# Side-chain swaps in an antibody against an AsnC-type protein

The target was a protein from Bacilli containing an AsnC-type helix-turn-helix domain. The site was a mostly helical surface that mixed hydrophobic side chains with polar and charged ones.

Target sequence: MDKTDVIIMNELQKNARCSLKELEAKCFITSPAIAIRINRLEKNGIIKKYQAIVDLPKLDYHVKAFIRLQLDPNLEPDFYQFVSHSAHVLQCDCVTGDYSQLLQVAFSNTGALDSFVNEVSKFGKTSTQIVFSTSVDNRGPKISSENI

Starting binder, an antibody Fv: VH: DVQLQESGPSLVKPSQTLSLTCSVTGDSVKSGDWSWIRKFPGNRLEYMGYVNFEGDTSYNPSLKSRISITRDTSKNQYYLDLNSVTTEDTATYYCANFSGEYWGQGTLVTVSA VL: DIVLTQSPATLSVTPGNSVSLSCRASQSVNIYLHWYQQKSHESPRLLIKYASRRMSGIPSRFRGRGRGTRFRLSINSVETEDFGMYFCQQNLEPTTTFGGGTKLEIK

Binder residues are labelled heavy or light, and numbering runs sequentially along each chain rather than by an antibody scheme. Every structure and outcome here was a computed prediction, and none was measured at the bench.

At the start, the light chain lay against target Asn74, Pro77, Asp78, Gln81 and His85. The heavy chain shared the last two and also reached target Phe82, His88, Phe116 and Glu119.

Variant 1. Heavy Phe98Tyr and light Leu92Lys were made together. The phenylalanine had rested against target Gln81 and His85, and the leucine's backbone had hydrogen-bonded to that histidine. The pair was expected to raise affinity for the target, and the variant became the current lead. Heavy Tyr98 only grazed the same partners, while light Lys92 kept the backbone bond, which needs no particular side chain. Elsewhere, the backbone of heavy Gly32 gained a hydrogen bond to target Glu119. A small change in seating may have helped, but neither swap could be credited alone.

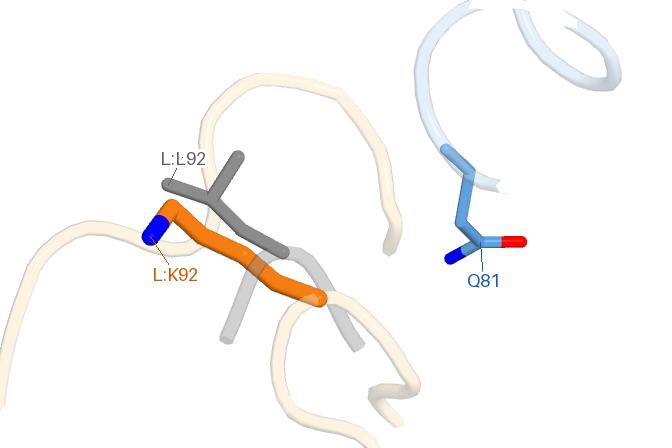
Light Leu92Lys near target Gln81, with the old side chain in gray, the new one in orange and the target in blue. In every panel, a dashed line is a polar contact in that particular model; the discussion ignores those that don't recur across predictions.

Variant 2. This variant combined heavy Gly32Lys, light Tyr50Ile and light Glu93Met. The glycine's backbone had bonded to target Glu119, and the light glutamate had brushed target His85. The tyrosine had covered target Pro77 and Asp78, hydrogen-bonding to the latter. The set was a large predicted loss for binding and was discarded. No reliable bound arrangement emerged, so new contacts could not be read. Losing the tyrosine's ring and hydroxyl was one plausible cause, and crowding at the former glycine was another.

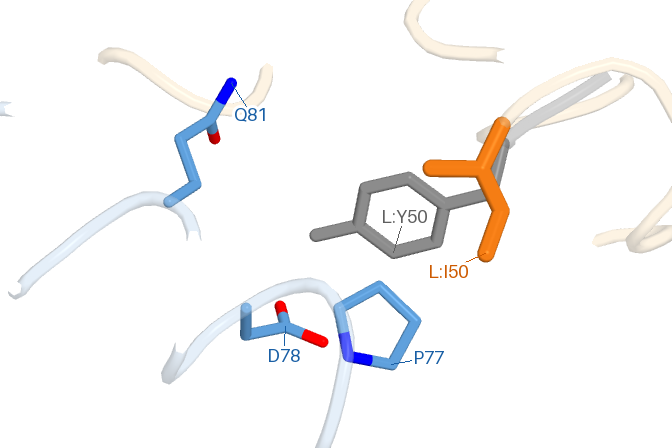
Light Tyr50Ile, laid onto the earlier design's pose, beside target Pro77, Asp78 and Gln81.

Variant 3. Heavy Glu54Leu replaced a glutamate that had made only glancing contact with target His88 and Phe107. Given this swap, predicted binding rose, and the variant became the current lead. The leucine settled against target Ala112. This largely nonpolar patch probably suited a hydrophobic side chain better than a carboxylate, which is costly to pull out of water.

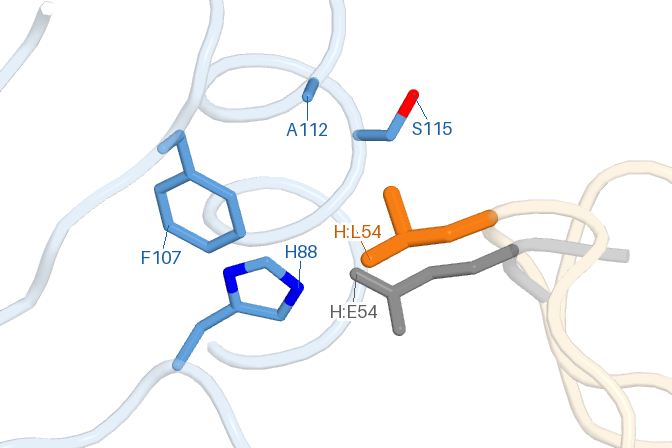
Heavy Glu54Leu among target His88, Phe107, Ala112 and Ser115.

Variant 4. Heavy Gly32Ala came with light Asn91His and light Glu93Met. The glycine had bonded to target Glu119, and the light glutamate had skimmed target His85. The asparagine had hydrogen-bonded to target Gln81 through its side chain, and to target Gln81 and His85 through its backbone. These swaps were expected to lower affinity sharply, so the current lead stood. The binder could not be placed with confidence. A bulkier histidine may have upset the asparagine's bonds, or even a methyl group may have been too much at heavy position 32.

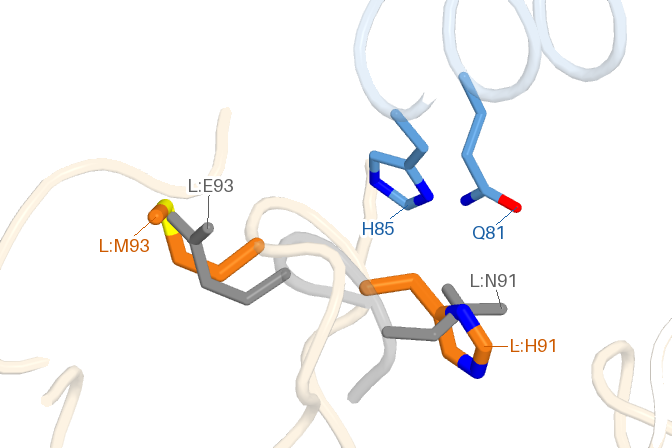
Light Asn91His and light Glu93Met with target Gln81 and His85.

Variant 5. The swaps were heavy Tyr98Pro, light Tyr32His and light Arg53Trp. The heavy tyrosine had leaned on target His85 and the light one on target Gln81. The arginine had bonded to the backbone of target Asn74 and formed a salt bridge with target Asp78. The combination was a major loss for modelled binding and was not kept. Its docking was uncertain, leaving only chemical inference: tryptophan cannot form a salt bridge, histidine offers a smaller ring, and proline may have bent the third heavy loop.

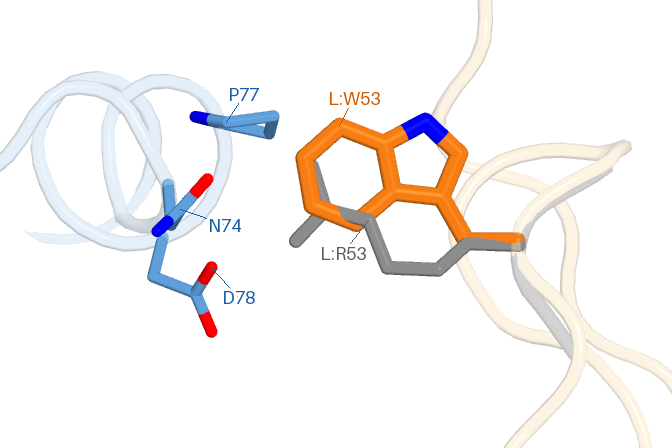
Light Arg53Trp, overlaid on the earlier design's pose, near target Asn74, Pro77 and Asp78.

Variant 6. Heavy Ser31Asn changed a serine that had hydrogen-bonded to target Glu119 and Lys122. With this swap, computed binding dropped, and the serine stayed. The asparagine bonded only to target Lys122, through its own backbone. Heavy Gly32 also lost its bond to target Glu119, and heavy Leu54 came away from target Ala112. A short hydroxyl can both donate and accept hydrogen bonds, which likely suited this charged pair, whereas the longer amide seemed to shift nearby contacts.

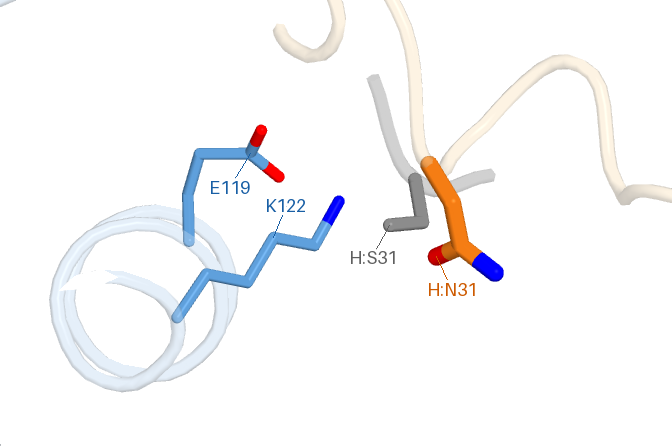
Heavy Ser31Asn beside target Glu119 and Lys122.

Variant 7. Heavy Gly32Tyr was paired with light Asn91Leu. The glycine had bonded to target Glu119, and the asparagine to target Gln81 and His85. The pair was expected to lower affinity greatly and was set aside. No trustworthy complex was obtained. Leucine resembles asparagine in size but lacks its hydrogen-bonding amide, and tyrosine needs far more room than glycine, so either swap could have been responsible.

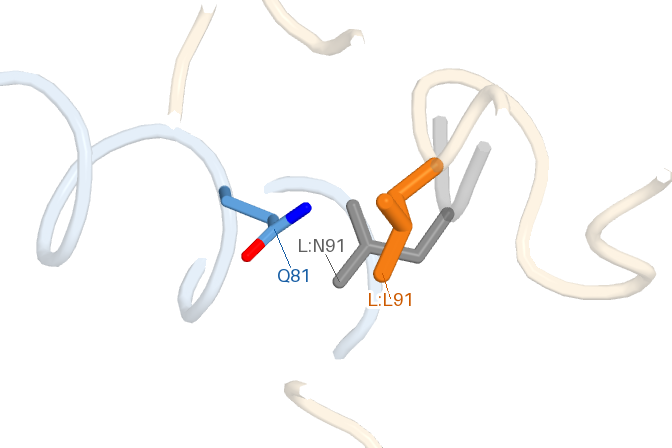
Light Asn91Leu next to target Gln81.

Variant 8. Heavy Gly32Arg and heavy Leu54Asp altered the glycine bonded to target Glu119 and the leucine resting on target Ala112. Together they were a steep predicted loss for binding, and the current lead was unchanged. The binder's position was left unresolved. Arginine might seem a natural partner for the target glutamate, but the existing bond came from the backbone, and there may have been no space for a side chain. Aspartate also returned a negative charge to the patch where leucine had outperformed glutamate.

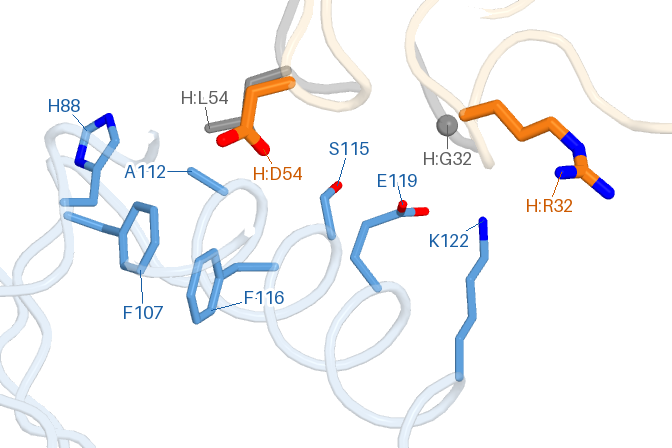
Heavy Leu54Asp and heavy Gly32Arg, laid onto the earlier design's pose, with target His88, Phe107, Ala112, Glu119 and Lys122.

Variant 9. Light Lys49Val replaced a framework lysine that had formed a salt bridge with target Asp78. Given this swap alone, predicted binding fell a long way, and the lysine was retained. There was no dependable geometry to inspect, but a short, uncharged valine could not have kept the bridge. Positive charge near that aspartate therefore appeared to matter, even from outside the binding loops.

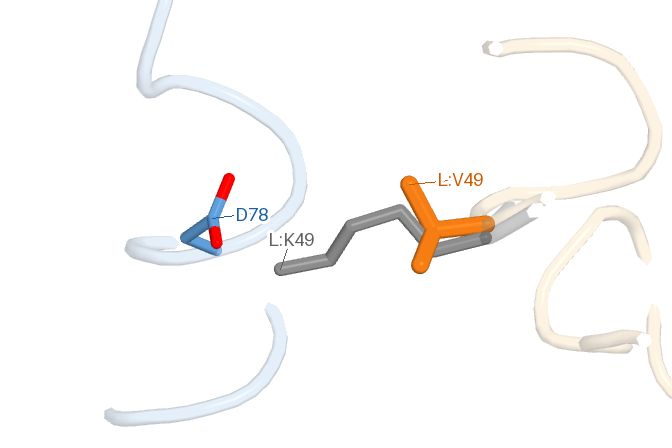
Light Lys49Val, superimposed on the earlier design's pose, near target Asp78.

Variant 10. Light Thr95Asn changed a residue with no lasting target contact. The swap was expected to leave affinity about intact and was not carried forward. The asparagine found no steady partner either, so exchanging one small polar residue for another here probably mattered little.

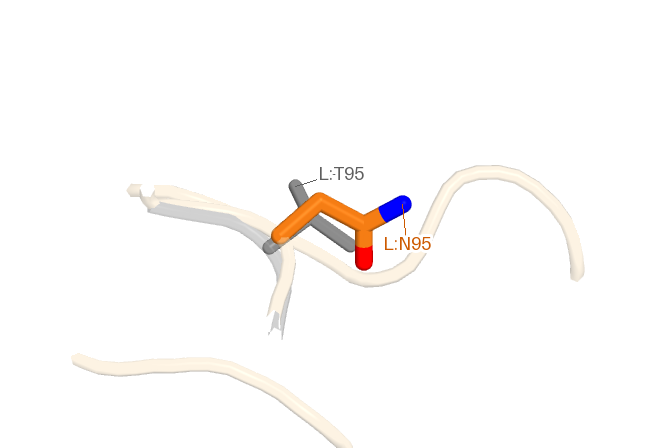
Light Thr95Asn, with no target residue close enough to be drawn.

Variant 11. Heavy Ser31Glu was joined by light Tyr32Asp. The serine had bonded to target Glu119 and Lys122, and the tyrosine had lain against target Gln81. The pair was a severe loss for computed binding and was dropped. The model gave no convincing placement. The new glutamate may have been repelled by target Glu119, while the aspartate removed a broad aromatic surface.

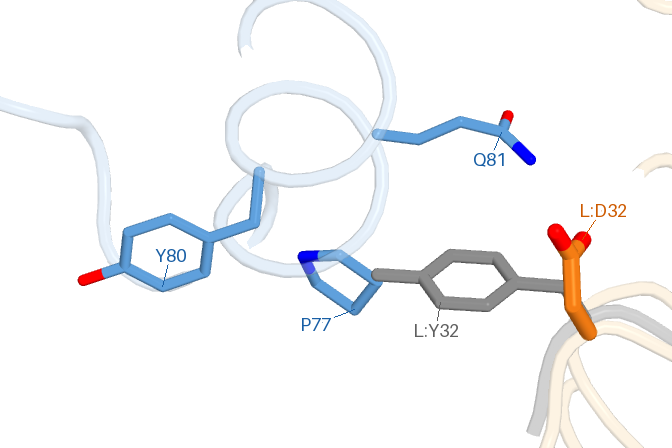
Light Tyr32Asp, laid onto the earlier design's pose, with target Pro77, Tyr80 and Gln81.

Variant 12. The heavy chain received Gly32Ala, Leu54Phe and Tyr98Glu, at positions that had contacted target Glu119, Ala112 and His85, respectively. With these swaps, modelled binding dropped sharply, and the current lead remained. The interface was too uncertain to describe. Added bulk at the first two positions or loss of the ring at the third could have contributed. Like the earlier replacements of heavy Gly32, this one came with other swaps, so its own effect was unknown.

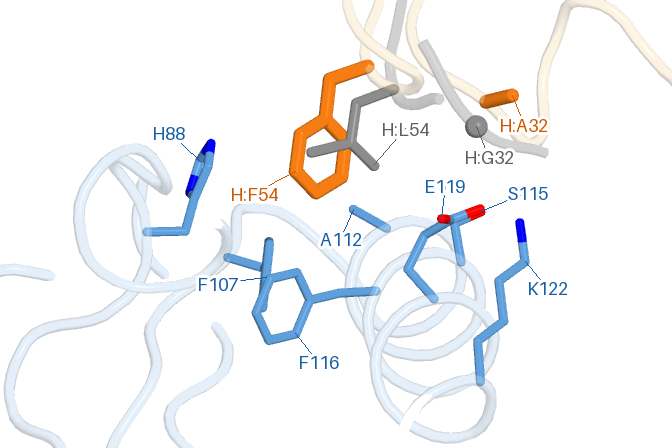
Heavy Leu54Phe and heavy Gly32Ala near target His88, Phe107, Ala112, Phe116 and Glu119.

Variant 13. Heavy Asp33Tyr accompanied light Asn91Thr and light Thr95Ser. Of the old residues, only the asparagine had steadily engaged the target, bonding to its Gln81 and His85. The set was expected to raise affinity, and all three swaps entered the current lead. Heavy Tyr33 pressed against target Phe82, and heavy Asp56 gained a hydrogen bond to target His88. Light Thr91 kept a side-chain bond to target Gln81 and a backbone bond to target His85, while light Ser95 had no stable partner. The new aromatic contact was a plausible source of the gain, though no variant isolated it.

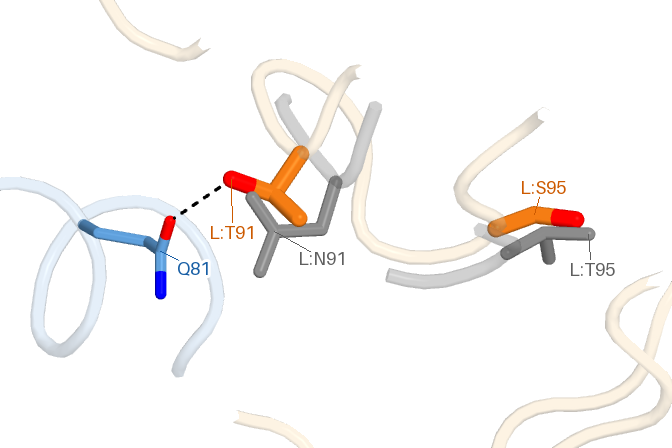
Light Asn91Thr and light Thr95Ser, shown with target Gln81.

Variant 14. Heavy Phe53Ile was combined with light Glu93Gln. The phenylalanine had nestled among target Phe82, Ser115, Phe116 and Glu119, while the light glutamate had just reached target His85. The pair was a large predicted loss for binding and was not adopted. The glutamine kept the same faint contact, but the isoleucine no longer met target Phe82 or Ser115. Hydrogen bonds from heavy Asp56 to target His88 and from light Tyr32 to the backbone of target Pro77 also disappeared. This suggested that hydrophobicity alone could not replace the ring's reach, although the two swaps were not tested separately.

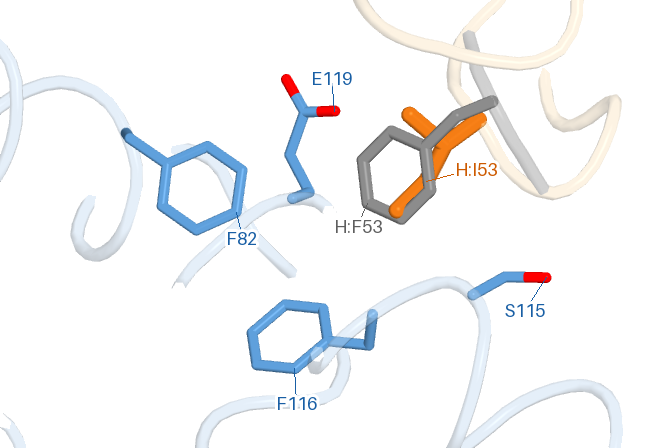
Heavy Phe53Ile among target Phe82, Ser115, Phe116 and Glu119.

Variant 15. Heavy Leu54Val came with light Lys92Arg. The leucine had touched target His88 and Ala112, and the lysine's backbone had bonded to target His85. Given this pair, predicted binding dropped, and the current lead held. The arginine preserved the backbone bond, but the valine reached only target Ala112. The shorter side chain may have underfilled the patch, though an effect of the arginine could not be excluded.

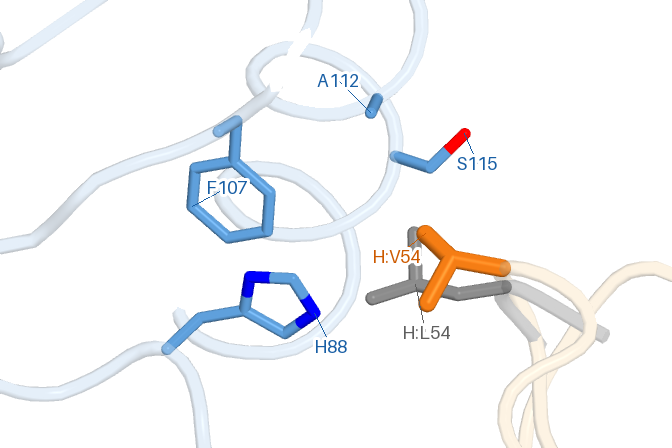
Heavy Leu54Val beside target His88, Phe107, Ala112 and Ser115.

The best design overall was variant 13, which carried heavy Asp33Tyr, Glu54Leu and Phe98Tyr with light Asn91Thr, Leu92Lys and Thr95Ser. It was predicted to bind far better than the starting antibody, and its interface was modelled with confidence.

Final design: VH: DVQLQESGPSLVKPSQTLSLTCSVTGDSVKSGYWSWIRKFPGNRLEYMGYVNFLGDTSYNPSLKSRISITRDTSKNQYYLDLNSVTTEDTATYYCANYSGEYWGQGTLVTVSA VL: DIVLTQSPATLSVTPGNSVSLSCRASQSVNIYLHWYQQKSHESPRLLIKYASRRMSGIPSRFRGRGRGTRFRLSINSVETEDFGMYFCQQTKEPSTTFGGGTKLEIK

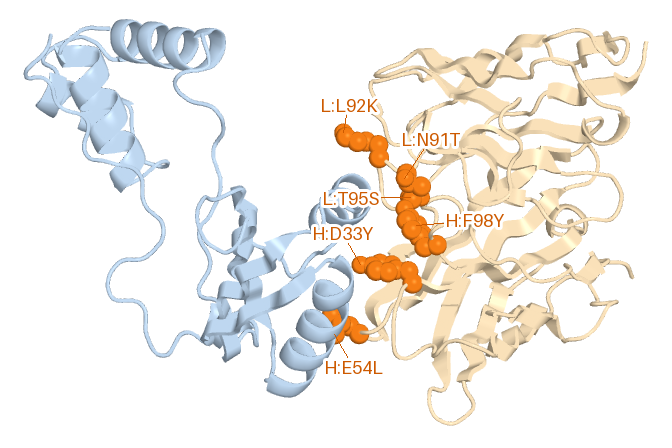
The whole final complex, with the target in pale blue, the binder in pale orange and side chains that differ from the start as orange spheres.

On the heavy chain, the predictions favored broad hydrophobic contact: aromatic rings at positions 33 and 53 against target Phe82, leucine at 54 between target His88 and Ala112, and tyrosine at 98 on target His85. Around these, they favored a small hydroxyl at heavy 31 for target Glu119 and Lys122, glycine at heavy 32, and a hydrogen-bonding aspartate at heavy 56.

On the light chain, they favored tyrosines at 32 and 50 around target Pro77, a compact polar residue at 91 for target Gln81, and positive charge at 49 and 53 near target Asp78, although the light Lys49 bridge was not among the final contacts. Light 92 bonded through its backbone, and light 95 appeared tolerant of small polar residues.

The clearest things to avoid, each shown by a single swap, were valine at light 49, asparagine at heavy 31 and glutamate at heavy 54. Combined swaps also argued, less directly, against adding a side chain at heavy 32, shortening heavy Leu54 or removing the interface's aromatic rings.